# Tuning an antibody Fv against a rosid UBA domain protein

The starting design is an antibody Fv set against a helical patch and adjoining loop of its target, a rosid nascent polypeptide-associated complex subunit alpha-like UBA domain-containing protein. All structures and binding changes here are computed, not measured.

Target: MSSLTAILLDRVLEGKIEGTISSSFWLVLTCTSLVLFGREKELAAVKINAADVDIIANKLELDRKVAERTLREHKGDAVAAIRSLLQ

Starting design: VH: DVQLVESGGGLVQPGGSRKLSCAASGFTFSSYGMHWVRQAPEMGLEWVAYIRYDGSTKYYGDTVKGRFTISRDNPKNTLFLQMTSLRSEDTAMYYCARVRRTERFSVGGMDYWGQGTSVTVSS VL: NIMLTQSPSSLAVSAGERVTMSCKSTQSSNTLIQALLTLAWYQQKPGQSPKLLIYWASTRYSGVPDRFTGSGSGTDFTLTINSVQPEDLAVYYCHQDFYPSTFGGGTKLEIK

In silico complex, binder last:
Amino acid sequence: MSSLTAILLDRVLEGKIEGTISSSFWLVLTCTSLVLFGREKELAAVKINAADVDIIANKLELDRKVAERTLREHKGDAVAAIRSLLQ
Amino acid sequence: DVQLVESGGGLVQPGGSRKLSCAASGFTFSSYGMHWVRQAPEMGLEWVAYIRYDGSTKYYGDTVKGRFTISRDNPKNTLFLQMTSLRSEDTAMYYCARVRRTERFSVGGMDYWGQGTSVTVSS
Amino acid sequence: NIMLTQSPSSLAVSAGERVTMSCKSTQSSNTLIQALLTLAWYQQKPGQSPKLLIYWASTRYSGVPDRFTGSGSGTDFTLTINSVQPEDLAVYYCHQDFYPSTFGGGTKLEIK
């Protein structure tokens, strides 16, 4: 384990991996950010019924914002949303 | 131990007013929705009122709407029922009851009840 | 409003017998409320406050004996006591908690 770390450190010091490690780091960060942005965009696009949000929030005694997000996470299907929580 | 203790009942004349209290202990009162439920002598249970844990939402039974007001004082762990324009049909044992919940949300059912306080509306 | 009708209004059985009682609801015009409609069952012994027996139609509350079984969905719900004990003398109520919240009229169980 330590010897593998020492080998990688040597290659970084020789400059051969510095650019590759930096590029791979930025690629991973960019891909992660795009996936998270895509998920938030999909959730924001989910059509929800305000009356259903109120029913969920009142039934479960939840903050309205929490009820709204729960409904979006279940594609606007309030029955699925509540049943998943009550398991 | 969870305890709910109602008080403030007694004899009152028709058209009079009465304020019931429910003292809560043994749990975080401010996290729980609460109900008032009544039972006339030799009769069934009748739901009276509900109040959300933060006091933001209240619901009333049709027979008491406009005459009764549910409220709570969370710092003092106390639930209230203000009754006005009392009628003979309001004669009942009045219970407070706690909505069952997990740490995150209410799951329904009333898991703890007080012993009740009796209100008699009579000339 | 959702109304609950319990039947029978009363019955008497011998200890050890199986008892089934019914709670039927009206339908809600709100499809979400109707899809989520479920019941709790309460036991009230003479001179006592009600106690929760069953929630979500079929789940026993903590400490409730196994002889109590709830079932049903939609508009038709039942409470069954598999082998009635003398201490089961009580009135049994079904309850729903969409607002306005309602109780059934109760079923009185007597032991011969």

Numbering is sequential along each chain. Binder residues are labelled HC (heavy chain) or LC (light chain); unlabelled residues are the target's.

CDR-H2 meets N58 and the loop residue E61, while CDR-H3 lies against L60, L62, L85 and L86. CDR-L1 covers I55, A78, V79 and I82, and CDR-L3 meets K59. This design is the first baseline.

## HC R52->W + LC F98->D

HC R52 hydrogen-bonds to the A57 and L62 backbone and touches E61, while LC F98 rests against K59. The predicted effect on binding is detrimental. The mutant has no reliable pose, so either change could be responsible.

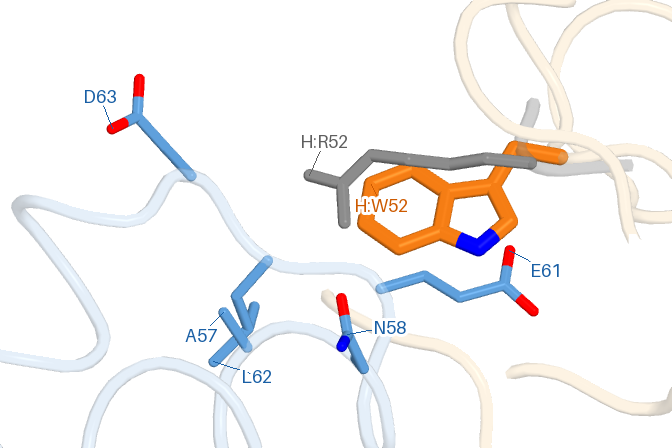
HC R52->W near target A57, E61 and L62, with the old side chain gray, the new one orange and target residues blue. These views use one predicted model apiece and draw its polar contacts as dashes; the text counts only contacts that most of the models share.

## HC F105->L + LC L39->Y

HC F105 contacts L60, L62, L85 and L86; LC L39 has no consistent partner. Predicted affinity increases, making this the baseline.

HC L105 keeps all but L86, and LC Y39 stays out of contact. Hydrogen bonds appear from the HC G33 backbone to E61 and from HC T57 to N58, though some LC packing goes. A smaller hydrophobe may let the Fv settle differently, but neither change is tested alone.

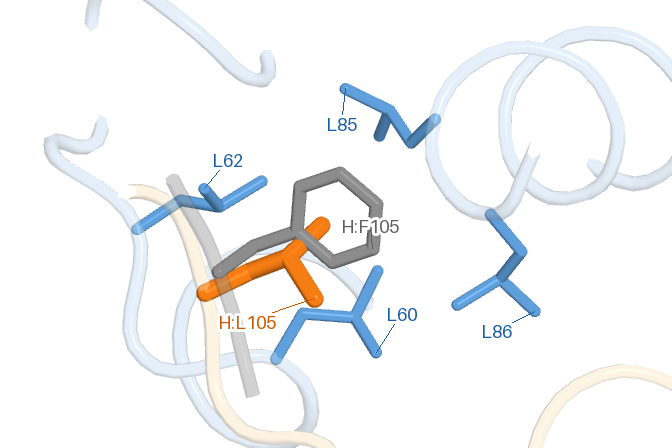
HC F105->L among target L60, L62, L85 and L86.

## HC Y53->L

HC Y53 leans on E61. Modelled binding is worse than the baseline's. Leucine still reaches E61, but HC V99 loses its packing there and HC R101 its bond to the E61 backbone. The tyrosine may help position that residue.

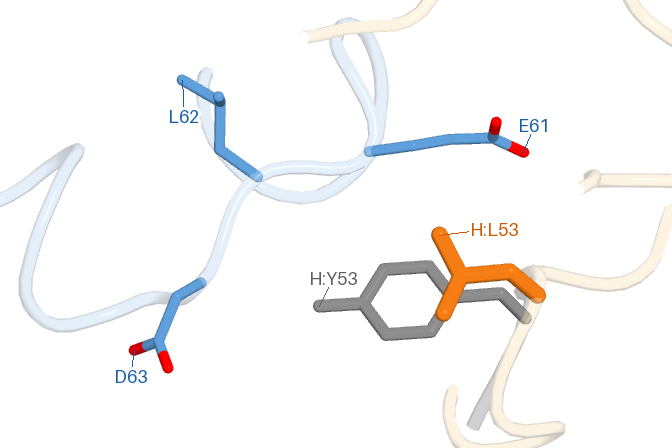
HC Y53->L beside target E61 and L62.

## HC R52->K + HC Y53->W

HC R52 bonds to the A57 and L62 backbone, with HC Y53 against E61. The computed effect is unfavorable.

Lysine keeps those bonds and adds one to N58, and tryptophan bonds to the E61 backbone. However, HC V99 and HC R101 let go of E61, salt bridge included, which probably outweighs the gains.

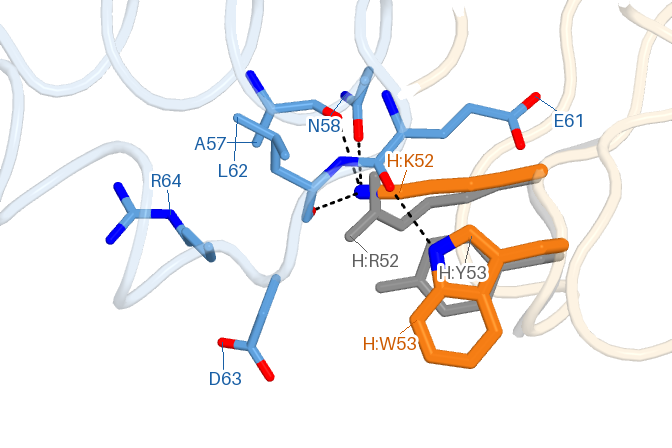
HC R52->K + HC Y53->W near target A57, N58, E61 and L62.

## HC S106->L

HC S106 sits against L60 and E61, making a backbone-to-backbone hydrogen bond with L60. Predicted affinity drops sharply, and no dependable pose emerges. Leucine is probably too bulky where the backbones approach so closely.

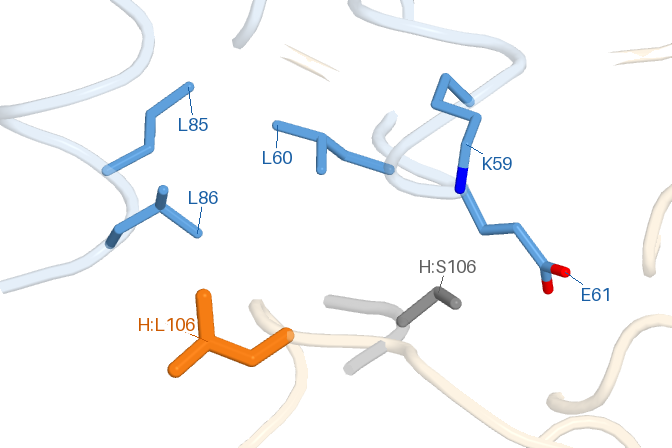
HC S106->L by target L60 and E61.

## HC S106->G

This change removes the serine side chain lying against L60 and E61. Expected binding is on par with the baseline, which stays.

The backbone bond survives and HC V107 now touches L60, while LC L32 leaves D52. The serine side chain looks dispensable.

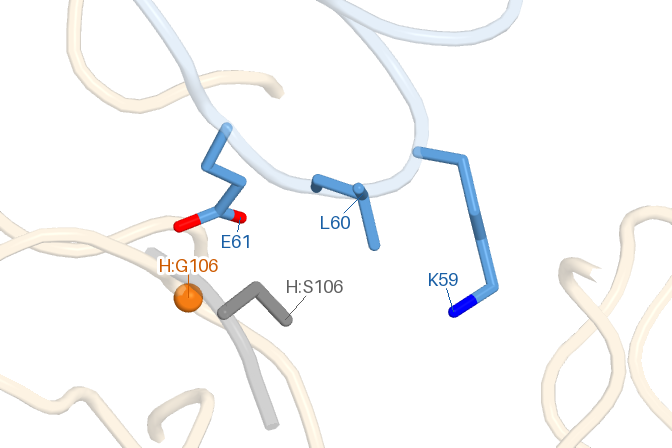
HC S106->G by target K59, L60 and E61.

## HC S106->I + LC T31->S

HC S106 bonds to the L60 backbone, while LC T31 only grazes V79. The predicted effect is strongly detrimental, with no trustworthy pose. Crowding at HC 106 would fit the leucine result, though the LC change may contribute.

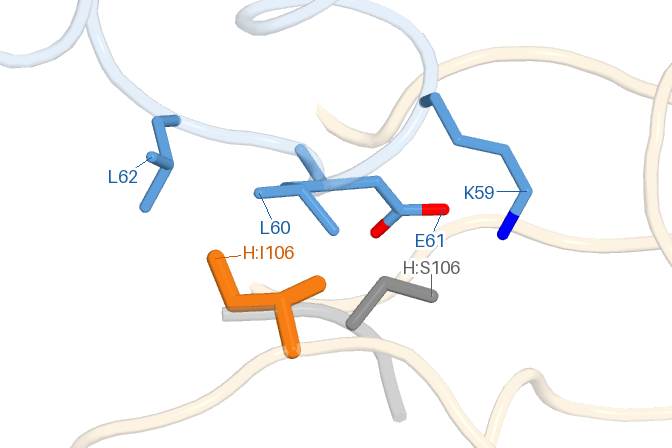
HC S106->I by target L60, E61 and L62.

## HC S106->G + LC L32->V

Alongside the serine at L60, this mutant alters LC L32, which contacts D52, I55 and I82. Modelled affinity rises, and both changes enter the baseline.

Valine sits on I55 and A78, HC V107 reaches L60, and the LC L36 backbone bonds to K59. Glycine alone was neutral, so valine appears to make the difference, at least alongside it, perhaps by letting CDR-L1 sit closer.

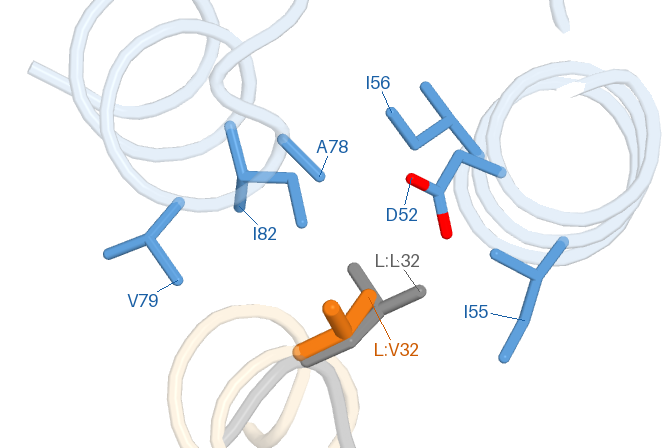
LC L32->V near target D52, I55, A78 and I82.

## LC W56->Y

LC W56, in CDR-L2, now only brushes L86. Predicted binding is better than the baseline's, so the change is kept. Tyrosine touches L86 just as lightly, leaving the gain unexplained by contacts.

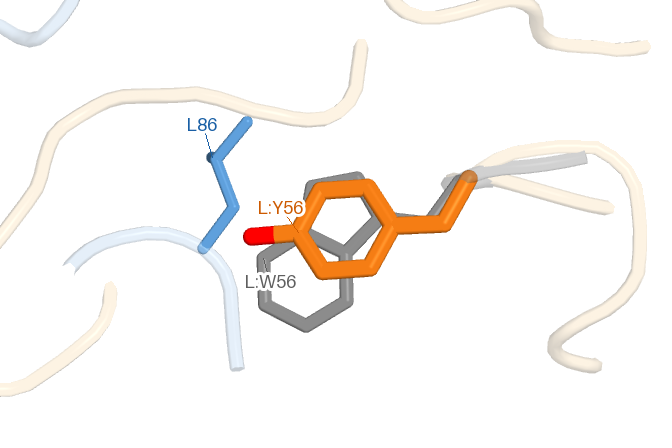
LC W56->Y near target L86.

## LC V32->I

LC V32 rests on A78 in this baseline. The computed effect is neutral, and valine stays. Isoleucine contacts both I55 and A78, suggesting that either beta-branched side chain suits this hydrophobic spot.

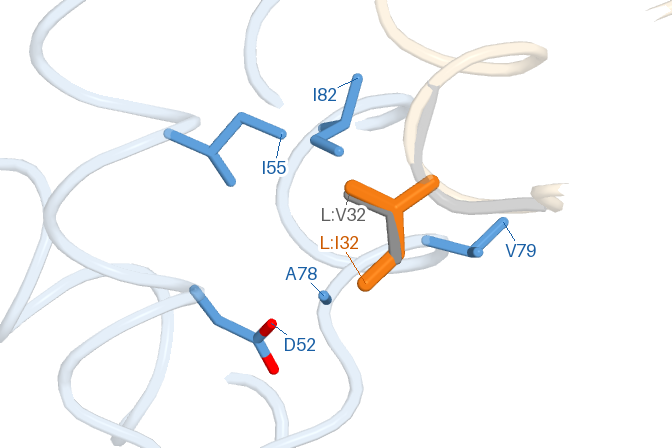
LC V32->I near target I55 and A78.

## HC R52->S

HC R52 bonds to the L62 backbone but lies near the similarly charged R64. Predicted affinity is maintained, and the baseline stands.

Serine has no stable contact, HC Y53 leaves E61 and HC T57 leaves N58, while LC T38 and LC Y56 settle against L86. That packing and relief from repulsion may offset the losses.

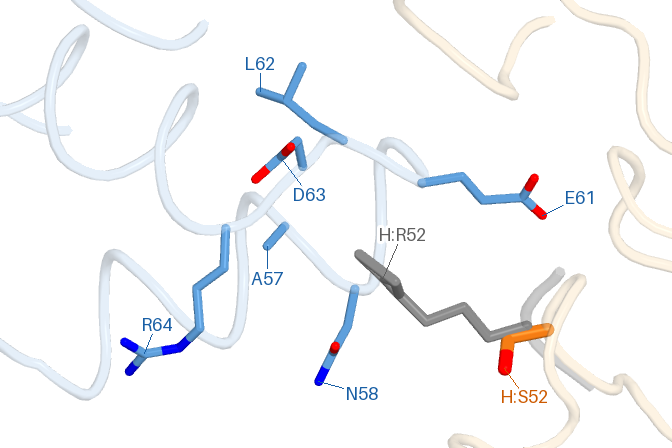
HC R52->S near target E61, L62 and R64.

## HC R52->M + LC Y99->R

HC R52 again starts between the L62 backbone and R64, and LC Y99 skims K59. Modelled binding roughly matches the baseline, so neither change is kept.

Methionine rests on N58, and LC R99 hydrogen-bonds to it. Packing grows at L60 and L86, but HC Y50 stops packing against E61, apparently an even trade.

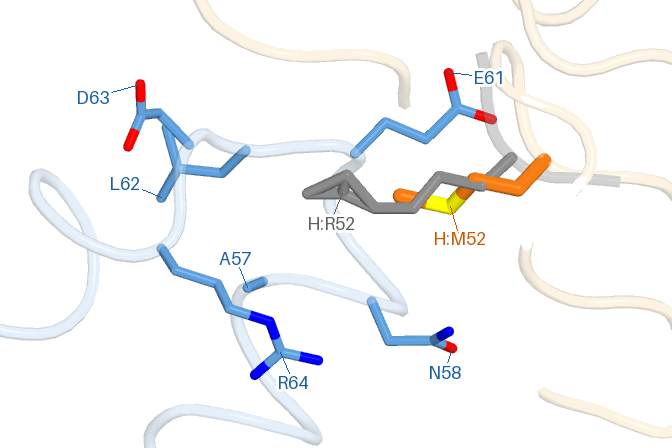
HC R52->M near target N58, L62 and R64.

## HC G33->R + LC A35->L

HC G33 bonds to E61 through its backbone, and LC A35 tucks against V79 and I82. The predicted effect is severely detrimental, leaving no credible pose. Both changes add bulk at close contacts, so either could clash.

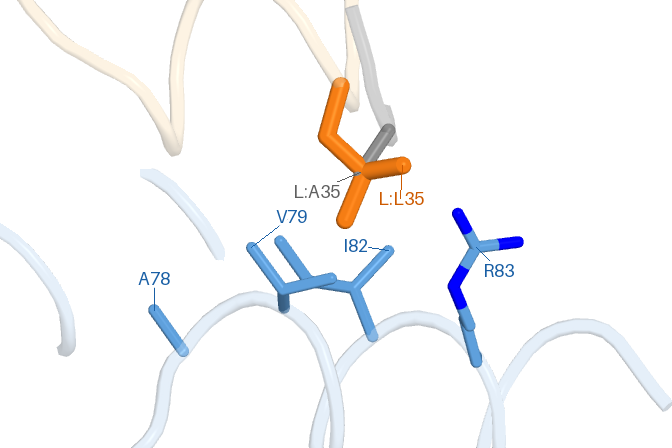
LC A35->L against target V79 and I82.

## HC T57->R + HC G106->S

HC T57 touches and hydrogen-bonds to N58, while HC G106 bonds to the L60 backbone. Expected affinity holds about level, and the baseline is unchanged.

Both new residues preserve those contacts. Serine adds a hydrogen bond to E61, but HC G33 and HC V99 lose their hold there, plausibly cancelling the benefit.

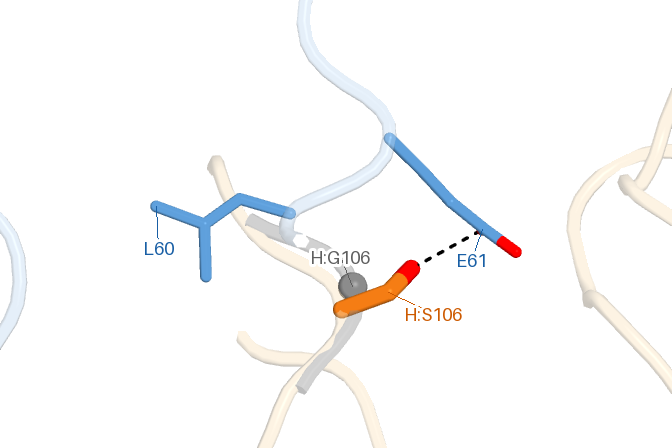
HC G106->S by target L60 and E61.

## LC Y99->I

LC Y99 makes only glancing contact with K59. Computed binding is worse than the baseline's, so tyrosine stays.

Isoleucine finds no lasting partner, and the LC L36 backbone bond to K59 disappears. This position may support neighboring contacts, though arginine was tolerated in a double mutant.

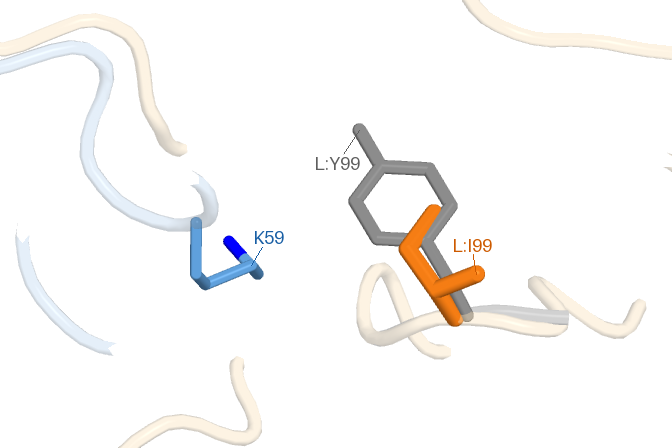
LC Y99->I near target K59.

## What this target wants

The best design carries HC F105->L + HC S106->G + LC L32->V + LC L39->Y + LC W56->Y. Its predicted binding is far better than the start's, with a confidently modelled interface.

Final design: VH: DVQLVESGGGLVQPGGSRKLSCAASGFTFSSYGMHWVRQAPEMGLEWVAYIRYDGSTKYYGDTVKGRFTISRDNPKNTLFLQMTSLRSEDTAMYYCARVRRTERLGVGGMDYWGQGTSVTVSS VL: NIMLTQSPSSLAVSAGERVTMSCKSTQSSNTVIQALLTYAWYQQKPGQSPKLLIYYASTRYSGVPDRFTGSGSGTDFTLTINSVQPEDLAVYYCHQDFYPSTFGGGTKLEIK

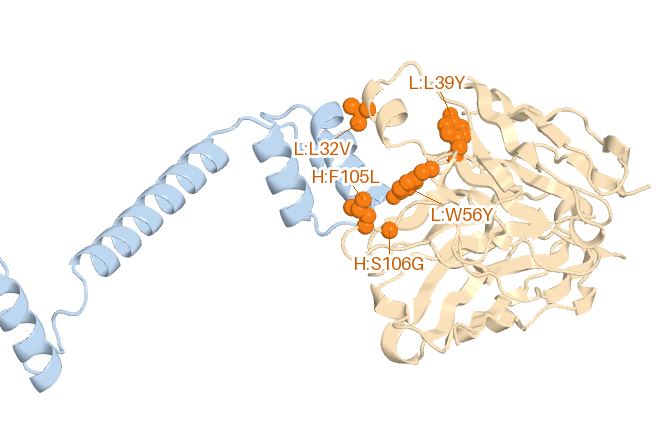
The final complex, with the target pale blue, the binder pale orange and side chains changed from the start as orange spheres.

The predictions favor surrounding E61 with hydrogen bonds from HC Y50 and the HC G33 backbone, a salt bridge from HC R101, and packing from HC Y53 and HC V99. They also favor holding K59 with acidic LC D97, aromatic LC F98 and the LC L36 backbone. N58 takes a hydrogen-bonding partner at HC 57, while HC 52 can do without arginine.

The hydrophobic face is predicted to suit modest aliphatic side chains: HC L105 and HC V107 over L60, L62, L85 and L86, and LC A35, LC L36 and valine or isoleucine at LC 32 over I55, A78, V79 and I82. At the edges, tyrosine is favored at LC 56 and LC 99.

Above all, the predictions favor glycine or serine at HC 106, preserving its backbone bond to L60. They argue against bulk there, against enlarging HC G33 and LC A35 together, and against pulling HC R101 away from E61.